Designing a minibinder against RecX

The target was the regulatory protein RecX from Caldanaerobius.

Target sequence: MEDCLKEIFDLSLRYLMHRMRTKREMVDYLKKHLYDSEVIDQCISMLCAYNYIDDEEYCKHYIEYSKEKLKSMKQIYYELMQKGVDKHIITKYLIDYDENEIIFKLLNKKSLWERYRDEHKIINYLLRKGFQYENIKKVLKEAT

Starting binder sequence: MKILKILAESLDSLYSELIKQFRKYEKEAKKDNPESKYNLPHLNTMMKGHYKMAADVKKLKKK

Predicted complex (target, then binder):
């Protein structure tokens, strides 16, 4: 057990050095390396105790990163759910996300208008990206 | 505790690699790389955890 713990800690710490990971991501990674669930649980508990795994901090970071990528709230929510972040954490940190600002930034891209040239096509593009129809229409109305 | 000591030893052995990774992201963040920008606080947390573990191990030895 002592040699197993050293091994799993070394592996986990190397995995974390490349980027922040959620609890689910780490569990899945360690399961792929065929560690027992008992050893995995002990490893996860210690990593959480020292804040090496913190889904709340991951969520805050991911939302800020996704804001720079001009993602919709719906897309961010879905991606964080897929990463195993608790839905109550996601909702807590998305409550202040200004989706209209993101739509505004997207609509000010000349490349978008050059590609689609048609307001109806631009609306459909933004809907496919997960933006809310009412928000899209509101921002388009203000832009004209 | 025995588990804490093992984790601390693992991080000790990898600490120079952790520092190299931090310096790599620090350099790339100056080039306005968003991924590196958001990874720096994470690596800083790992380095802070190293000092916290060292302190906690010392507390166990004093008991």
């Amino acid at each position: 057990m002592e040699d197993c713990l050293k091994e799993i800690f070394d592996l986990s710490l190397r995995y974390l050095m490349h980027r922040m990971r959620t609890k689910r991501e780490m569990v899945d990674y360690l399961k792929k390396h065929l560690y027992d669930s008992e050893v995995i649980d002990q490893c996860i508990s210690m990593l959480c105790a020292y804040n090496y795994i913190d889904d709340e901090e991951y969520c805050k970071h991911y939302i800020e990163y996704s804001k720079e990528k001009l993602k919709s709230m719906k897309q961010i929510y879905y991606e964080l759910m897929q990463k195993g972040v608790d839905k109550h954490i996601i909702t807590k940190y998305l409550i202040d996300y200004d989706e209209n600002e993101i739509i505004f930034k997207l609509l000010n891209k000349k490349s978008l208008w050059e590609r689609y040239r048609d307001e109806h096509k631009i609306i459909n593009y933004l809907l496919r990206k997960g933006f809310q129809y009412e928000n899209i229409k509101k921002v388009l109305k203000e832009a004209t | 505790m025995k588990i804490l000591k093992i984790l601390a030893e693992s991080l000790d052995s990898l600490y120079s690699e952790l520092i190299k990774q931090f310096r790599k992201y620090e350099k790339e963040a100056k080039k306005d790389n968003p991924e590196s920008k958001y990874n720096l606080p994470h690596l800083n947390t790992m380095m802070k955890g190293h000092y916290k573990m060292a302190a906690d191990v010392k507390k166990l030895k004093k008991k």

All structures and binding outcomes described here were computed, not measured in a laboratory.

The first trial made the replacements Ile3Lys + Ile6Glu in the binder's first helix. Ile3 had rested against the target's Phe9 and Met46, and Ile6 against its Glu2, Leu5, Lys6 and Phe9. In this variant, predicted recognition of the target was poorer than in the starting design, which was kept. Lys3 touched only target Leu5, and Glu6 sat near the like charge of target Asp3. Charged side chains probably suited this largely hydrophobic patch poorly.

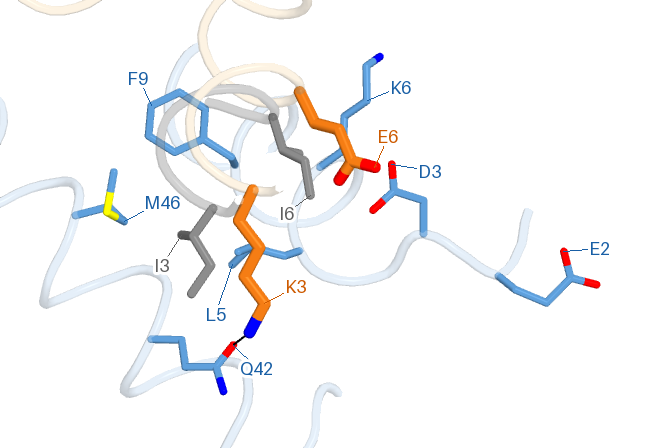
Ile3Lys + Ile6Glu near target Asp3, Leu5, Phe9 and Met46, with old side chains gray, new ones orange and target residues blue. Here and below, any dashes link polar atoms that lie close in one sampled model; some don't hold up in repeat predictions, and the text doesn't count them.

Trial 2 made Pro34Ile + Met53Leu in the second helix, where Pro34 had touched target Tyr65 and Met53 had touched target Tyr50 and Tyr52. Following these replacements, the complex showed improved predicted binding, and this became the best design so far. Ile34 reached the target's Glu68 and Lys69 as well as Tyr65, while Leu53 kept both tyrosines. The wider reach of isoleucine may have helped, though neither replacement was tested alone.

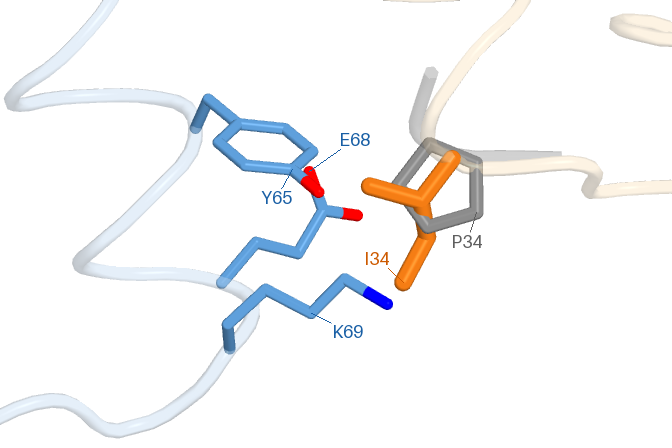
Pro34Ile beside target Tyr65, Glu68 and Lys69.

Trial 3 tried Met46Ile + His50Thr. The binder's Met46 had lain against target Leu16, Met17 and Tyr52, while His50 only grazed that tyrosine. The predicted effect was much weaker binding, and the pair was dropped. Ile46 lost target Met17, Thr50 remained marginal, and the binder's Leu11 and Leu53 came away from target Tyr52. Looser packing around that ring was a possible cause, with each replacement's share unclear.

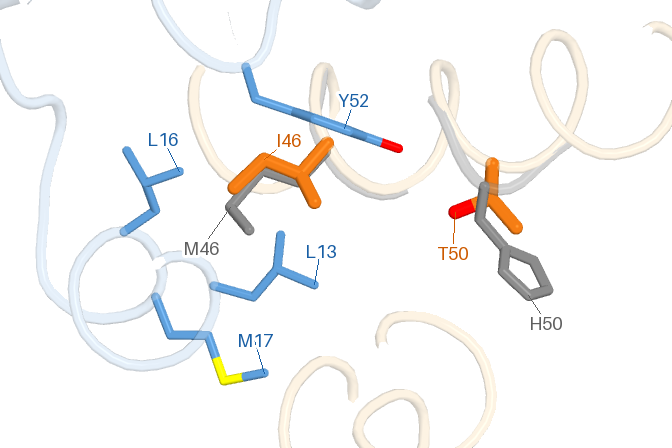
Met46Ile + His50Thr with target Leu13, Leu16, Met17 and Tyr52.

Trial 4 combined Leu14Asp + His42Thr, one in each helix. Leu14 had contacted target Leu13 and Arg14. His42 had nestled among target Leu16, Arg19 and Met20, hydrogen bonding to the Leu16 backbone. Modelled recognition was far poorer than in the best design so far. Asp14 put a negative charge near target Asp10, and Thr42 lost target Leu16, though it bonded to the backbone of target Met20. Repulsion and lost packing probably both counted against this discarded variant.

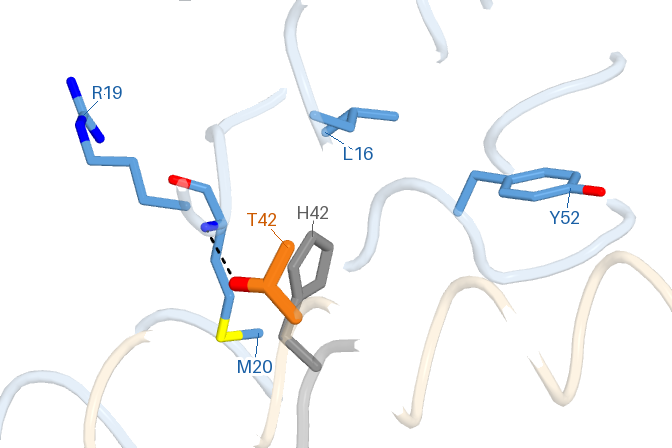
His42Thr among target Leu16, Arg19, Met20 and Tyr52.

Trial 5 introduced Asp32Gly + Pro41Lys. Asp32, in the binder's loop, had no lasting target contact, and Pro41, in the second helix, leaned on target His61. After this change, computed binding improved, and both replacements joined the best design so far. Lys41 kept that contact and added a salt bridge to target Glu64, while Gly32 stayed off the interface. The new charge pair and the removal of a proline from a helix were plausible reasons, although the glycine could also have helped the loop turn.

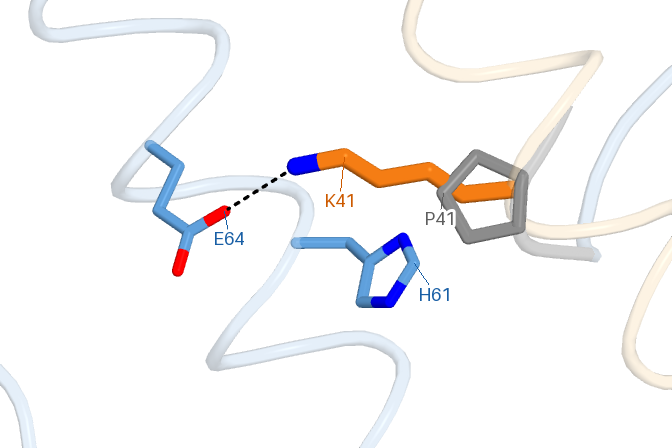
Pro41Lys beside target His61 and Glu64.

In trial 6, the replacements were Leu43Ile + His50Thr. Leu43 had touched target Met17, and the backbone of His50 had hydrogen bonded to target Tyr52. Binding was expected to get weaker, so neither was kept. Thr50 added a hydrogen bond to that tyrosine, but Ile43 hardly reached the methionine, and the binder's Ile3 and Ile6 left target Phe9. The extra bond apparently did not make up for the lost hydrophobic contact.

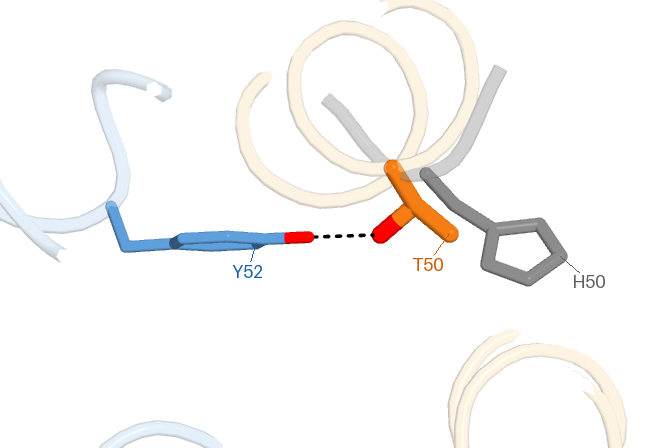
His50Thr next to target Tyr52.

Trial 7 paired Glu17Leu + Met46Ile. Glu17 had formed a salt bridge with target Arg14 and touched target Met17, while the binder's Met46 met target Leu16, Met17 and Tyr52. Predicted recognition was about equal to that of the best design so far, which stayed in place. Leu17 gave up the bridge but still touched target Met17, which Ile46 again lost. This suggested that Met46Ile alone did not explain the large drop in trial 3, unless other changes compensated here.

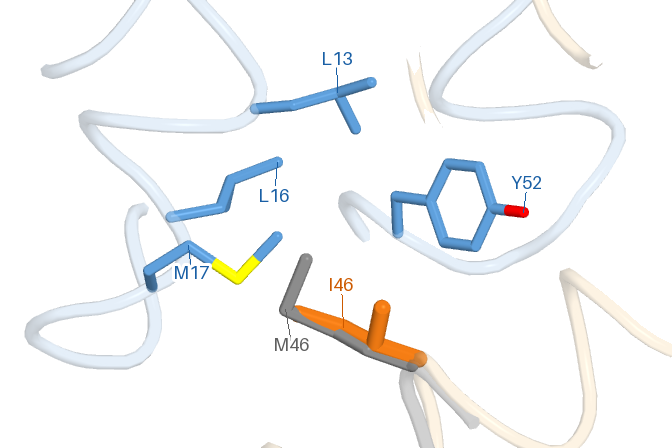
Met46Ile with target Leu13, Leu16, Met17 and Tyr52.

Trial 8 put Ile3His + Leu11Arg into the first helix. Ile3 had contacted the target's Leu5, Phe9 and Met46, and Leu11 its Leu13 and Tyr52. The resulting complex showed impaired binding in the prediction and was set aside. His3 lost target Phe9, and Arg11 only brushed the leucine's former partners. As in the first trial, polar side chains seemed poor substitutes on this hydrophobic face.

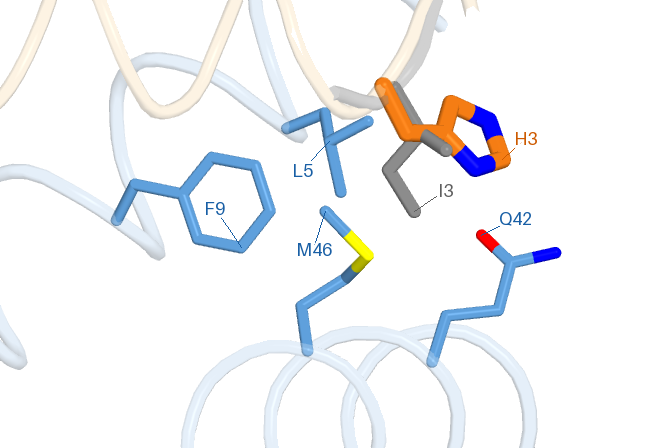
Ile3His near target Leu5, Phe9, Gln42 and Met46.

Trial 9 tested Leu4Trp + Leu14Glu. Leu4 had sat against target Met46 and Tyr50, and Leu14 against target Asp10, Leu13 and Arg14. The computed effect was much weaker binding, and both leucines stayed. Trp4 made little contact despite its size. Glu14 formed a salt bridge with target Arg14, but the binder's Glu17 lost its own, and the new acid lay close to target Asp10. The variant probably traded good packing for repulsion, with no net gain in charge pairing.

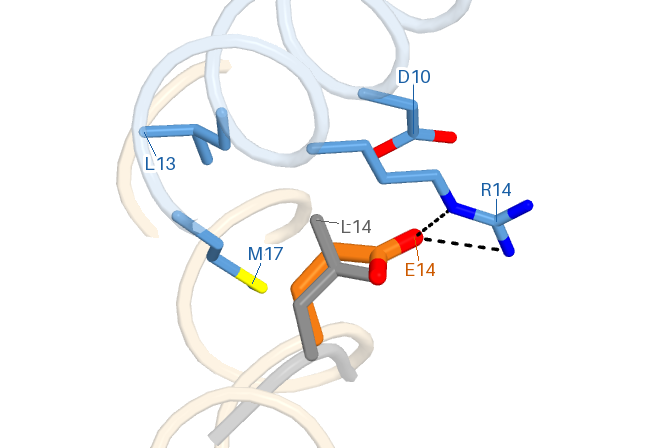
Leu14Glu with target Asp10, Leu13, Arg14 and Met17.

Trial 10 made Ser10Thr + Lys41Leu. Ser10 had touched target Lys6 and Phe9 and hydrogen bonded to target Asp10, while Lys41 engaged target His61 and Glu64. Following these replacements, predicted binding was essentially unchanged, and they were not adopted. Thr10 lost the hydrogen bonds but fitted against target Phe9, Asp10 and Leu13. Leu41 kept only the histidine contact. The salt bridge from trial 5 therefore looked dispensable, unless threonine offset its loss.

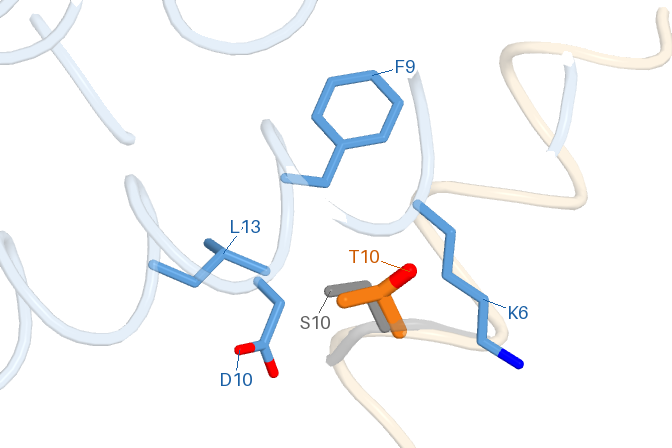
Ser10Thr among target Lys6, Phe9, Asp10 and Leu13.

Trial 11 brought Leu4Met + Ser10Tyr, changing the leucine beside target Met46 and Tyr50 and the serine beside target Lys6, Phe9 and Asp10. Binding was predicted to get far weaker, and the pair was rejected. Met4 kept the leucine's partners, whereas Tyr10 lost target Phe9 and the hydrogen bonds to target Asp10. Since threonine had been tolerated, the ring may have been too large here, though a cost from Met4 could not be excluded.

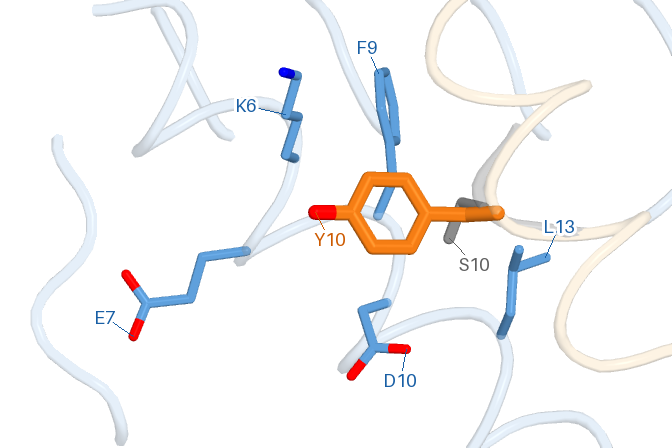
Ser10Tyr with target Lys6, Glu7, Phe9, Asp10 and Leu13.

Trial 12 tried Ile6Leu + Leu43His. Ile6 had touched the target's Glu2, Leu5, Lys6 and Phe9, and Leu43 its Met17. In this variant, modelled recognition was much poorer, leaving the best design so far as it was. Leu6 lost target Leu5, and His43 hydrogen bonded to the backbone of target Met17 instead of packing against the residue. A polar bond was perhaps a poor exchange for hydrophobic cover on that methionine.

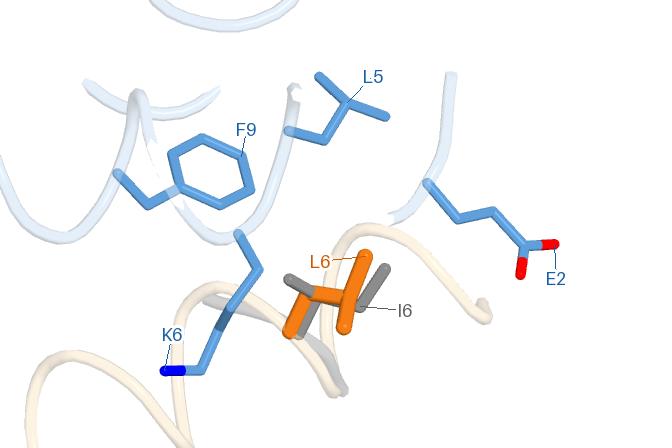
Ile6Leu beside target Glu2, Leu5, Lys6 and Phe9.

Trial 13 placed Lys52Ala + Leu53Asp late in the second helix, where both old residues lay against target Tyr50. Afterwards the complex showed severely impaired predicted binding, and the replacements were discarded. Neither new residue held a stable contact with the target. Alanine was probably too short to reach the ring, and aspartate too polar to stand in for leucine or the earlier methionine.

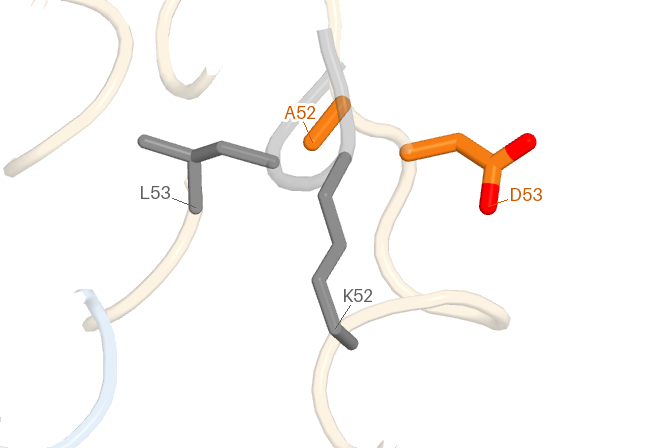
Lys52Ala + Leu53Asp, with the old binder laid onto the new pose and no target residue close enough to draw.

Trial 14 combined Glu17Asp + Lys52Arg. Glu17 had paired with target Arg14 and touched target Met17, and Lys52 had rested on target Tyr50. Binding was expected to get neither stronger nor weaker, and nothing was carried forward. Both new residues kept those contacts, and Arg52 added hydrogen bonds to target Asn51 and the backbone of target Ala49. Preserving charge and packing seemed sufficient, with no evident reward for the added bonds.

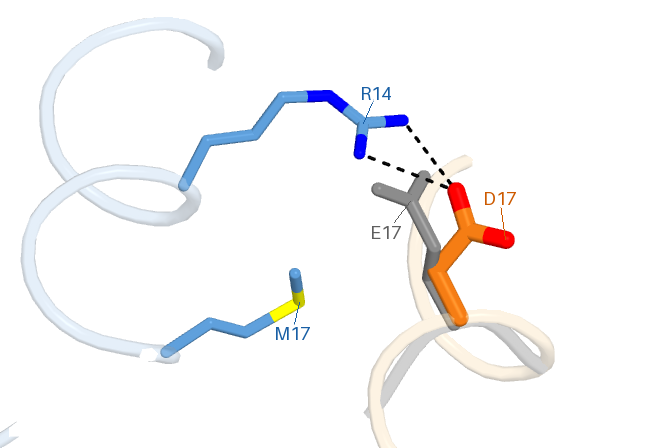
Glu17Asp next to target Arg14 and Met17.

Trial 15 introduced Leu43Pro + Met46Ile. Both old residues had touched target Met17, and the binder's Met46 also met target Leu16 and Tyr52. Computed recognition was far poorer than in the best design so far, which was retained. Pro43 made no lasting contact, and Ile46 kept only the tyrosine. With Met46Ile tolerated in trial 7, the likelier cause was proline, which lacks the backbone hydrogen needed within a helix.

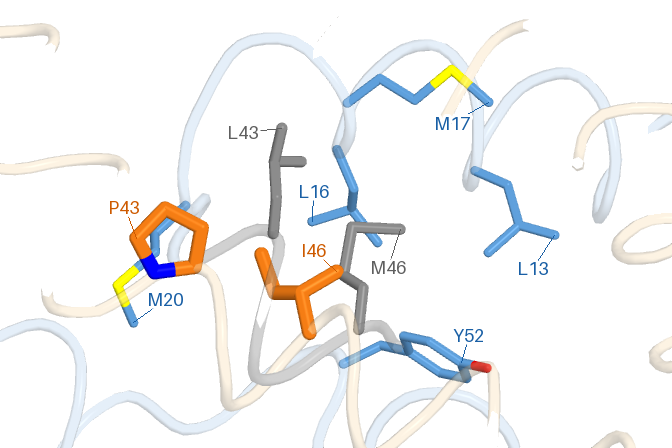
Leu43Pro + Met46Ile with target Leu16, Met17, Met20 and Tyr52.

Trial 16 tested Leu14Ser + Leu43Ile. Leu14 had covered the target's Asp10, Leu13 and Arg14, and Leu43 its Met17. Following this change, the modelled complex bound less well, so the leucines remained. Ser14 and Ile43 only skimmed the target, and the binder's Ile3 and Leu4 lost target Met46. Serine brought no negative charge, which hinted that lost packing had also mattered in the earlier trials at position 14, though Ile43 may have shared the cost here.

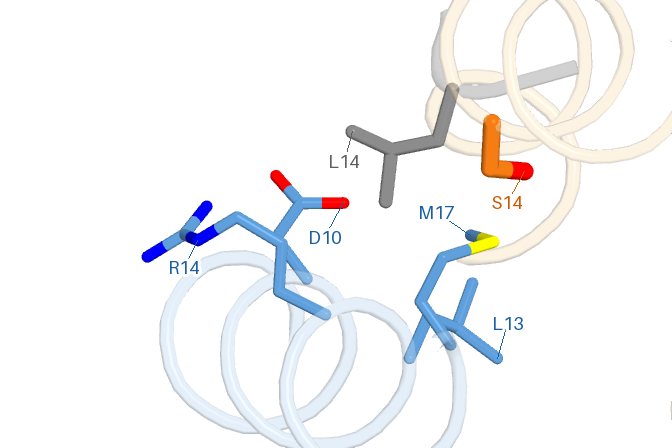
Leu14Ser near target Asp10, Leu13, Arg14 and Met17.

Trial 17 made Glu9Gly + Lys37Arg. Glu9 had only grazed target Lys6, and Lys37 had formed a salt bridge with target Glu68. The predicted effect was neither stronger nor weaker binding, and the pair was not kept. Gly9 had no stable contact, and Arg37 preserved the bridge, so probably little of importance had changed.

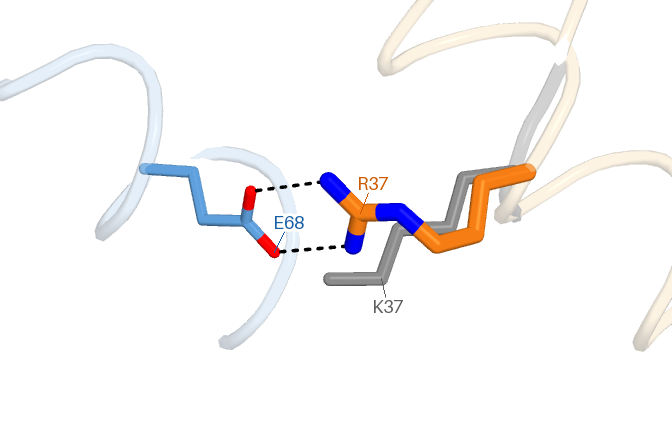
Lys37Arg beside target Glu68.

The best design overall came from trial 5. It carried Asp32Gly + Pro34Ile + Pro41Lys + Met53Leu, had a confidently modelled interface, and was predicted to bind better than the starting design.

Final binder sequence: MKILKILAESLDSLYSELIKQFRKYEKEAKKGNIESKYNLKHLNTMMKGHYKLAADVKKLKKK

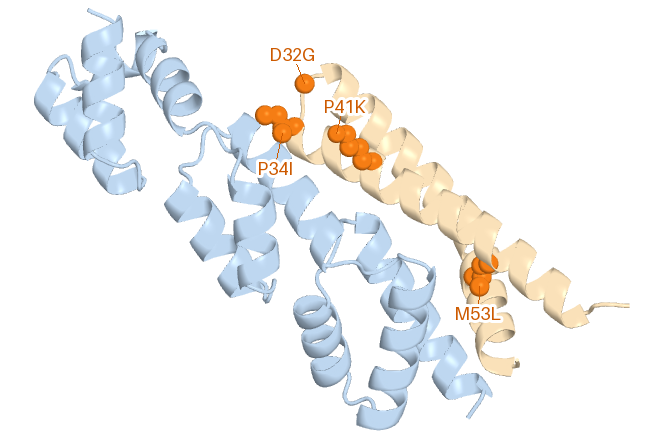
The whole final complex, with the target pale blue, the binder pale orange and the side chains that differ from the start as orange spheres.

The predictions favored a binder with well-fitted hydrophobic side chains on both helices, although paired replacements left individual contributions uncertain. On the first helix, that meant Ile3, Leu4, Ile6 and the untested Leu7 around target Phe9 and Met46, Leu11 and Leu14 around target Leu13, and a small serine or threonine at position 10. On the second, it meant His42 against target Leu16, leucine at 43 against target Met17, His50 beside target Tyr52, and a long basic residue at 52 with a hydrophobic one at 53 against target Tyr50. Binder position 46 took methionine or, in one setting, isoleucine. Near target His61 and Tyr65, the favored designs had isoleucine at 34 and lysine or leucine at 41 in place of prolines.

Salt bridges from binder positions 17 and 41 appeared negotiable, and extra hydrogen bonds did not rescue lost packing. The predictions argued against polar or charged residues on the hydrophobic face, especially an acid at binder position 14 near target Asp10, and against bulky rings at binder positions 4 and 10, threonine at 50 and proline within the second helix.